The site on this RNA-binding protein from Chitinophagaceae posed a problem of mixed chemistry. Its helices and strands exposed aromatic and aliphatic side chains among polar amides and backbone groups, so a nanobody had to cover oily surface without stranding hydrogen-bonding partners. All structures and outcomes here were computed, each effect being inferred from a predicted interface rather than measured.

Target sequence: MNIKVSNLNRLTTVQHLLNLFVPFGVVQSVKIVKKDITGRSQGTGYVKMDRFSGNSAINGLNYFRFMNFYIEVSEAPM

Starting nanobody: EVQLVESGGGLVQPGGSLRLSCAASGGTISNSIVGWFRQAPGKEREFVAAIIPSQGRTAYADSVKGRFTISADNSKNTAYLQMNSLKPEDTAVYYCAKISYSGSADWGQGTLVTVSS

Predicted starting complex, target first:
Amino acid sequence: MNIKVSNLNRLTTVQHLLNLFVPFGVVQSVKIVKKDITGRSQGTGYVKMDRFSGNSAINGLNYFRFMNFYIEVSEAPM
Amino acid sequence: EVQLVESGGGLVQPGGSLRLSCAASGGTISNSIVGWFRQAPGKEREFVAAIIPSQGRTAYADSVKGRFTISADNSKNTAYLQMNSLKPEDTAVYYCAKISYSGSADWGQGTLVTVSS
């Protein structure tokens, strides 16, 4: 399962995002995208996990105030 | 340094109830995720329930939904897991974890829950 994380603080690193997700299960990959189509950085990341762990992470992390921003966590389209 | 101390585990008959506590020191839980996770022998650790006390937001695994309730008391810096209608498959070591606003996690040592007749 691929998970989209939106509204990340610009200072969020791959390591920060990894640390946030590992309590929920094995993290297969983490990636952060720096800029949106308008040239502004919105802080978007992608996390890959198995389906069970990924659903748990979405349920536990959605709307969490992470590094001063309320993140959105949802299943990403493949 | 954050420390978490779980308590309330024990042996209970099927259909019974237990209340677990997770007392935190060295850091506040209000702006964190506080979660309960469990691990049965020979199985991977699985998510049970989480609360974000400052946001009042809760989440549950499907396997415990309707039977378990997570809550928090910010003044006591403590999270609780009320476990009702316990089943033998709920038998596990239950761990409390605190995930900070920066993503670092602290774990308790665990408390054993055994559901058996």

Residues are numbered sequentially along each chain, not by an antibody convention. Every mutation was made in the binder, and each mutant was compared with the reference, the best design up to that point.

## I33->T/I52->P

Binder I33, in CDR1, lay against target L61 and F64, and I52, in CDR2, also met F64. Due to I33->T/I52->P, the predicted interaction was severely undermined. No reliable pose emerged. Both mutations probably removed nonpolar cover from F64, and proline may have distorted the loop, but their effects could not be separated.

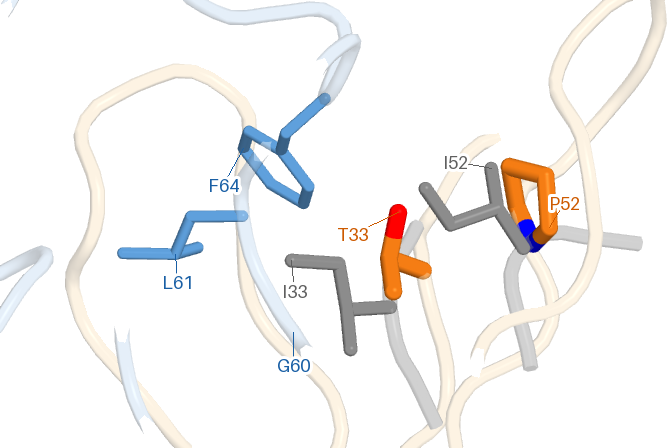
I33->T/I52->P near target G60, L61 and F64, with old side chains in gray, new ones in orange and target residues in blue. Throughout, dashed lines are the polar contacts of just the one model drawn; only those that persist from model to model count as bonds in the text.

## I52->V

Here only I52, the CDR2 partner of target F64, was changed. The binder bearing I52->V was predicted to stick to the target less well than the reference, and its placement was uncertain. Valine keeps the branching of isoleucine but lacks one carbon, which may have been needed to fit closely against the ring.

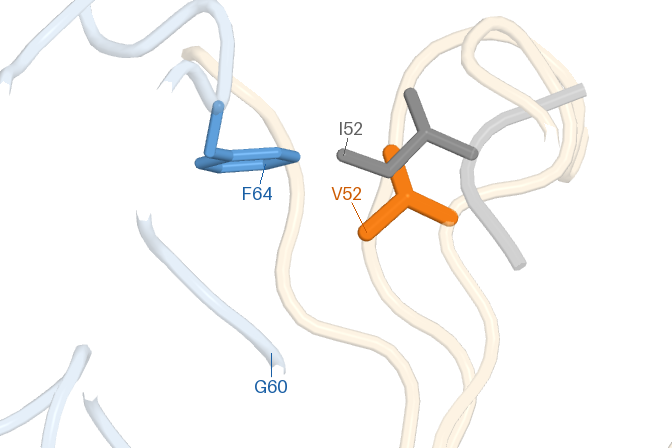
I52->V beside target G60 and F64.

## I99->V

In CDR3, I99 rested on P23 and F24 of a target helix. Judged against the reference, the I99->V mutant's predicted hold was far looser. The complex could not be modeled with confidence, suggesting that this nonpolar patch required the full reach of isoleucine.

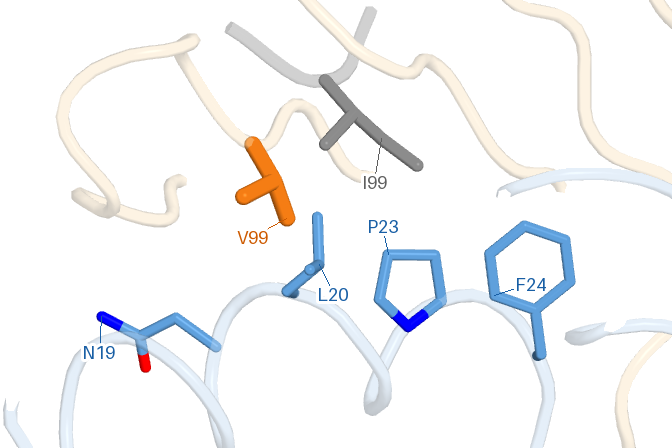
I99->V with target N19, L20, P23 and F24.

## I99->A

The same isoleucine, covering target P23 and F24, was next cut back to a methyl group. The binder bearing I99->A greatly underperformed the reference in the prediction and found no dependable pose. As with valine, lost hydrophobic packing was the likely cause.

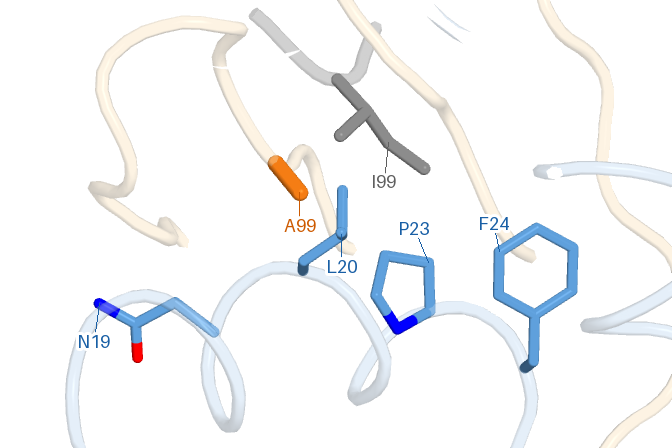
I99->A with target N19, L20, P23 and F24.

## Y101->N/S102->F

In CDR3, Y101 leaned on target M67 and shared a backbone-to-backbone hydrogen bond with it, while S102 only grazed target H16, F66 and M67. The modeled complex suggested that Y101->N/S102->F greatly tightened binding, and this mutant became the reference.

N101 kept the hydrogen bond without the packing, F102 remained peripheral, and binder Q55 gained contact with target F64. The tyrosine ring was evidently dispensable, but the contacts did not explain so large a gain, and neither mutation could be credited alone.

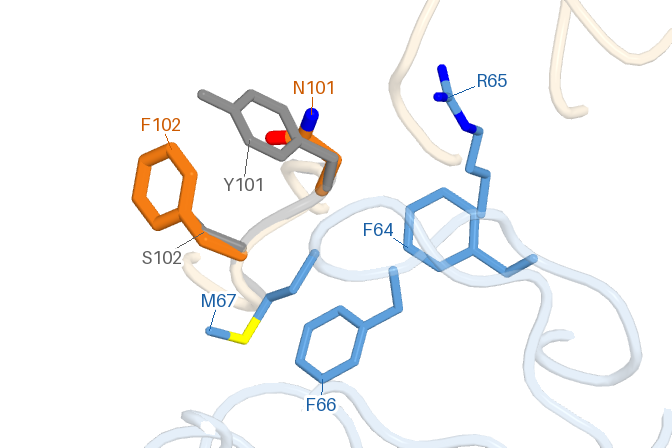
Y101->N/S102->F near target F64, R65, F66 and M67.

## A105->R

A105, in CDR3, made only glancing contact with target P23. The computed verdict on A105->R was sharply reduced binding, with no credible pose. A long, flexible, charged side chain may have been hard to accommodate beside the nonpolar proline ring.

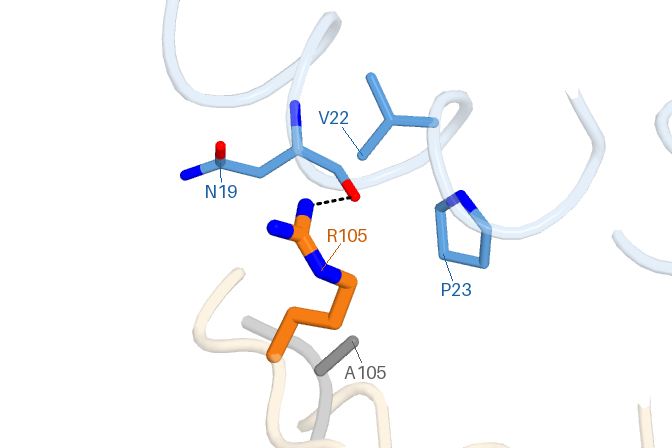
A105->R facing target N19, V22 and P23.

## R57->H/A59->V

In CDR2, R57 hydrogen-bonded to the backbone of target N62 and lay along Y63, while A59 sat against target N59. Due to R57->H/A59->V, the modeled interaction was badly weakened, and no trustworthy arrangement was found. Histidine may have been too short to keep the hydrogen bond, or valine too bulky for its place, or both.

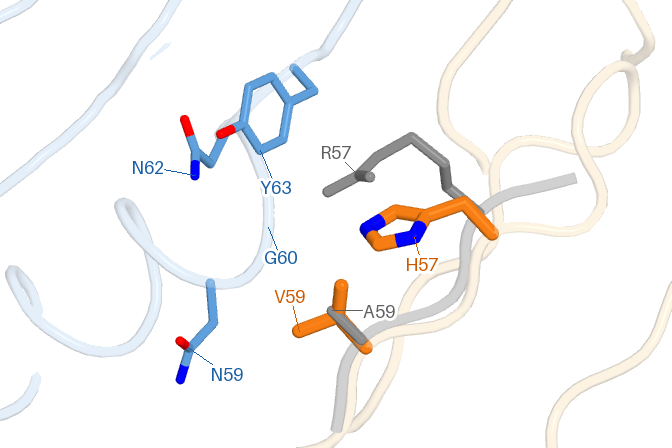
R57->H/A59->V with target N59, G60, N62 and Y63.

## A105->M

A105, at the fringe of target P23, was now given an uncharged replacement. The binder bearing A105->M was expected to stick far worse than the reference, and its position was unresolved. Charge therefore could not account for both losses at this position; a long, flexible side chain was the feature methionine shared with arginine.

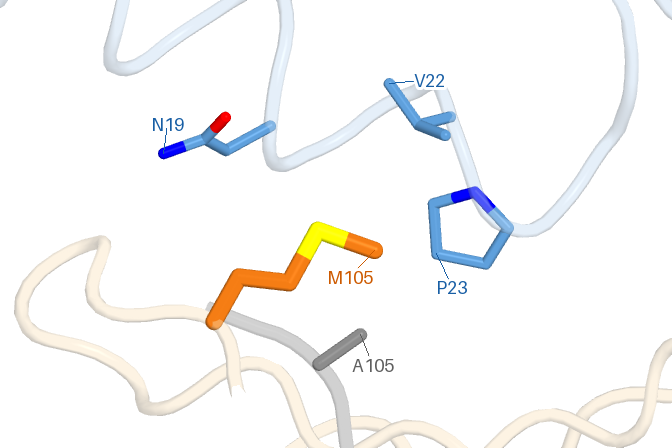
A105->M facing target N19, V22 and P23.

## I33->M

In the current reference, binder I33 contacted target F64. Judged against that design, the I33->M mutant's computed hold was looser. Methionine retained F64 and also reached target G60 and L61, so broader contact did not mean a better interface. The more rigid, branched isoleucine perhaps fitted at a lower conformational cost.

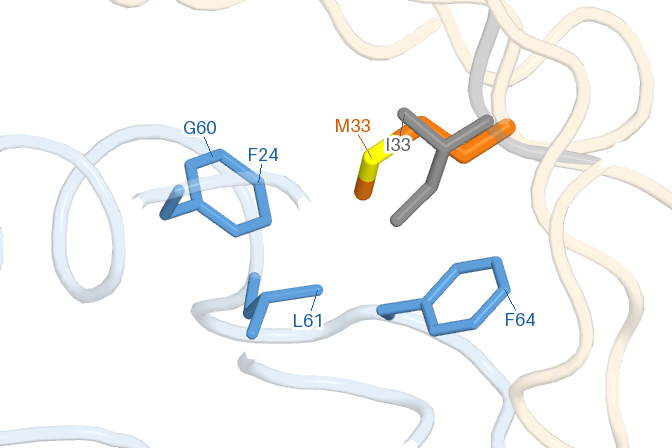
I33->M among target F24, G60, L61 and F64.

## I52->R

This mutation exchanged I52, which abutted target F64, for a charged residue. The binder bearing I52->R fell far short of the reference in the prediction and lacked a convincing pose. Arginine probably matched the shape of the contact poorly, and it would have brought positive charge near target R65.

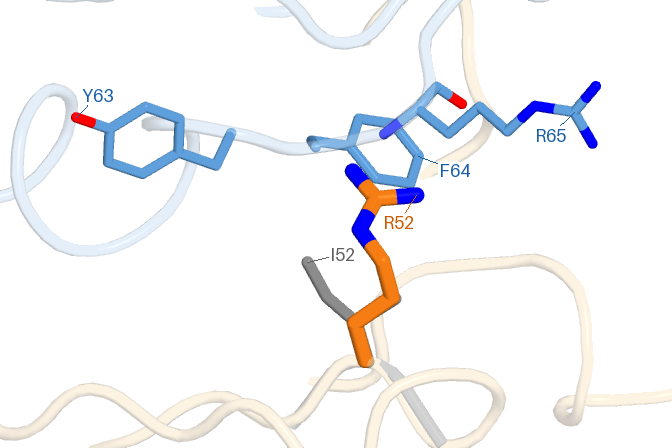
I52->R near target Y63, F64 and R65, with the mutant laid onto the earlier design's pose.

## I52->L/N101->Y

Binder I52 packed against target F64, and N101 made the backbone hydrogen bond to target M67. The modeled complex suggested that I52->L/N101->Y loosened binding considerably.

L52 touched target F64 and R65, while Y101 leaned on M67 without the hydrogen bond. Binder F47 and A50 gained packing, but Q55 lost its contact with F64 and its hydrogen bonds to the backbone of target Y63 and R65. The added packing apparently did not repay the lost polar anchors, although neither mutation could be blamed alone.

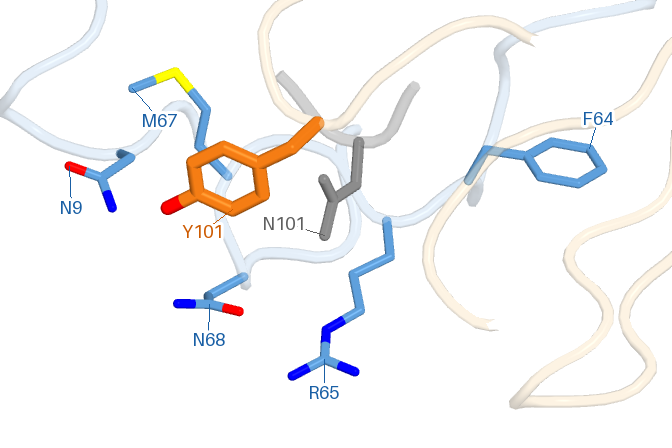
N101->Y with target N9, F64, R65, M67 and N68.

## I52->V/G103->H

Binder I52 met target F64, while G103, in CDR3, skimmed target N19, L20 and F66. The predicted verdict on I52->V/G103->H was much reduced binding.

V52 still reached F64, and H103 merely brushed N19. New packing appeared at binder F47, I99 and N101, but Q55 again lost its hydrogen bonds and its F64 contact. Since that loss accompanied both leucine and valine at 52, isoleucine may have helped to position CDR2. Valine had already been unfavorable alone, leaving the role of histidine unclear.

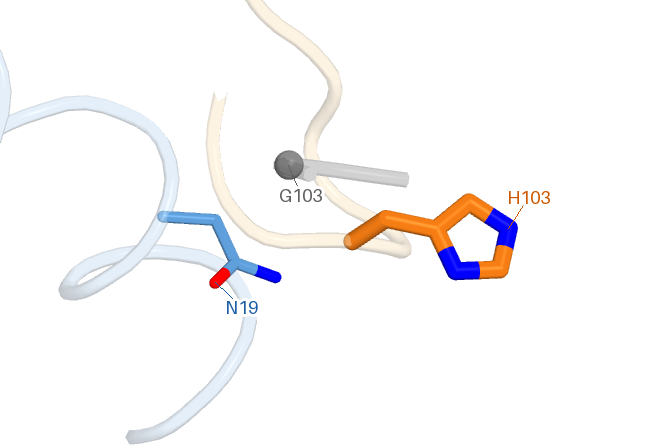
G103->H beside target N19, with the old binder laid onto the new pose.

## A59->D/F102->V

Binder A59 adjoined target N59, and F102 lightly touched target H16, F66 and M67. Due to A59->D/F102->V, the computed interaction was heavily undermined, leaving no well-defined pose. Aspartate may have forced a charge into a confined spot, though the loss of the phenylalanine could also have been responsible.

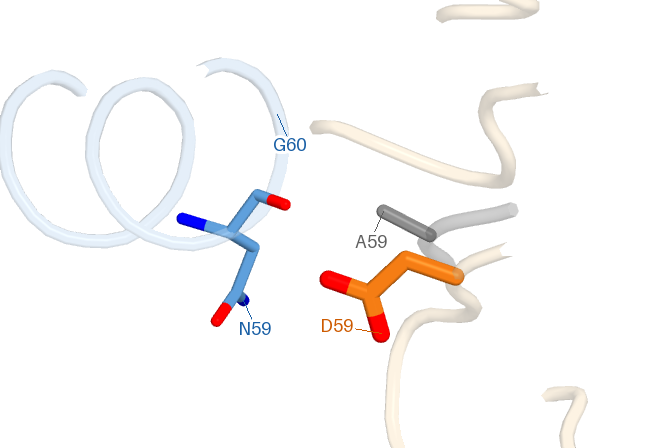
A59->D next to target N59 and G60.

## N101->P

Binder N101 engaged target M67 through its backbone alone. The binder bearing N101->P was predicted to stick better than the reference, and replaced it. The hydrogen bond persisted, presumably through the carbonyl, since proline has no amide hydrogen to donate. With the contacts unchanged, a plausible explanation was that the ring held CDR3 in a suitable conformation better than asparagine or tyrosine could.

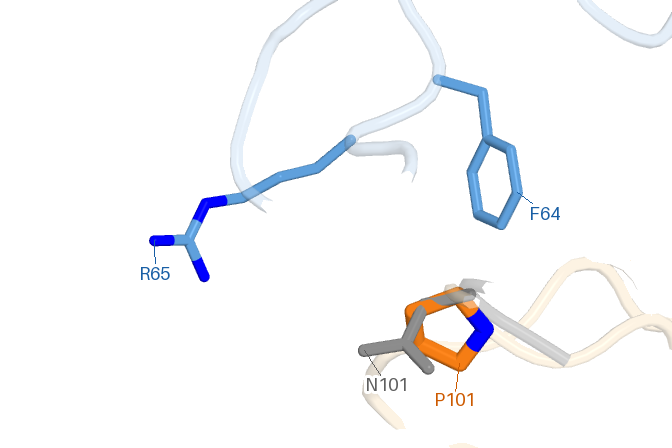
N101->P near target F64 and R65.

## I99->V in the P101 background

I99 still rested on target P23 and F24 when valine was tried again. Judged against the new reference, the I99->V mutant's modeled hold was much looser.

V99 contacted target L20 instead, and framework F37 lost target F24. Binder I33 gained target L61, and the G103 backbone bonded to target N19, but these did not compensate. The result supported the inference that shortening residue 99 disrupted packing around P23 and F24.

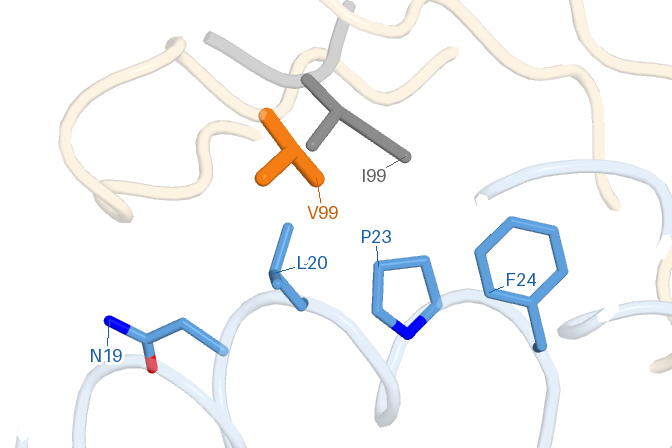
I99->V with target N19, L20, P23 and F24.

## A59->G

This mutation removed the methyl group that binder A59 placed against target N59. The binder bearing A59->G performed about like the reference in the prediction and was not carried forward.

G59 scarcely touched N59, but the backbone of binder Y60 formed a hydrogen bond to it, while binder I33 and E46 gained packing on target L61 and F52, respectively. These gains may have offset the missing methyl, consistent with a position suited to small residues.

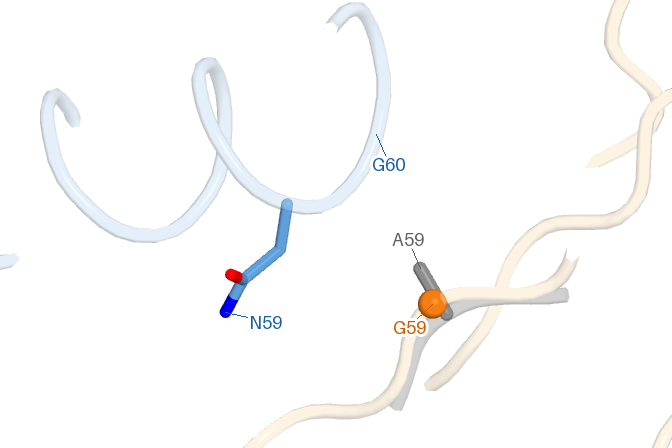
A59->G next to target N59 and G60.

## A105->L

Binder A105 still lay just at the edge of target P23. The modeled complex suggested that A105->L tightened binding, and the mutant became the reference.

L105 packed against target N19 and P23. Framework R45 gained a hydrogen bond to the backbone of target V22, the G103 backbone bonded to N19, and I99 exchanged target F24 for L20 while keeping P23. Compact, branched leucine probably fitted the helix surface better than the longer methionine or arginine. Those had been tested before P101 was introduced, however, so the background may also have mattered.

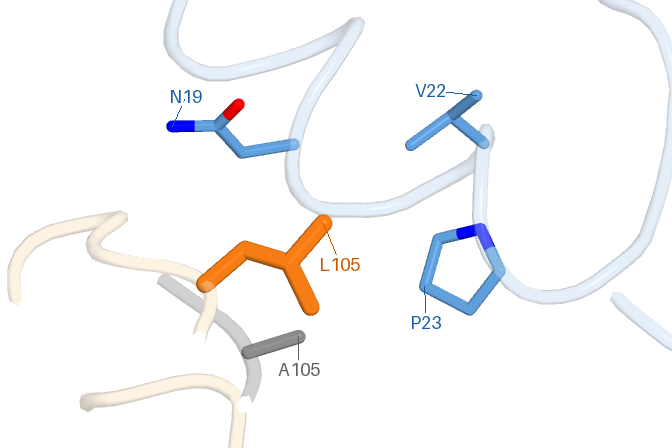
A105->L facing target N19, V22 and P23.

## What the target favored

The best design carried Y101->P/S102->F/A105->L. Its interface was modeled with confidence, and its predicted binding was far better than that of the starting nanobody.

Final nanobody: EVQLVESGGGLVQPGGSLRLSCAASGGTISNSIVGWFRQAPGKEREFVAAIIPSQGRTAYADSVKGRFTISADNSKNTAYLQMNSLKPEDTAVYYCAKISPFGSLDWGQGTLVTVSS

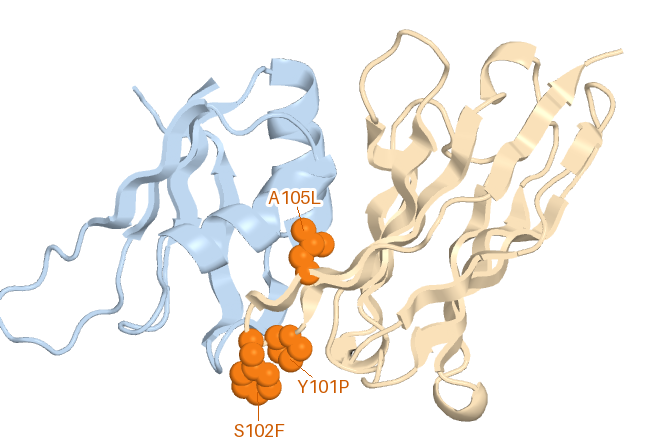
The final complex, with the target in pale blue, the binder in pale orange and side chains that differ from the start as orange spheres.

The predictions favored closely fitted hydrophobic residues on two target patches. At F64, isoleucine was preferred at binder positions 33 and 52. Along the helix from N19 to F24, isoleucine was preferred at 99 and leucine at 105, beside framework F37, F47 and W107, which were never varied.

Around these patches, the favored design made hydrogen bonds to the target backbone: Q55 to Y63 and R65, R57 to N62, R45 to V22 and P23, and P101 to M67. Proline was the preferred residue at 101, and alanine or glycine suited 59. F102 was retained, although its own contribution was never isolated. Binder E44 remained close to the like-charged target D50, a possible liability that went untested.

The predictions argued against shortening I52 or I99, against long, flexible side chains at 33, 52 and 105, and, less certainly, against enlarging residue 59. Extra packing was not favored when it came at the expense of the hydrogen bonds from Q55.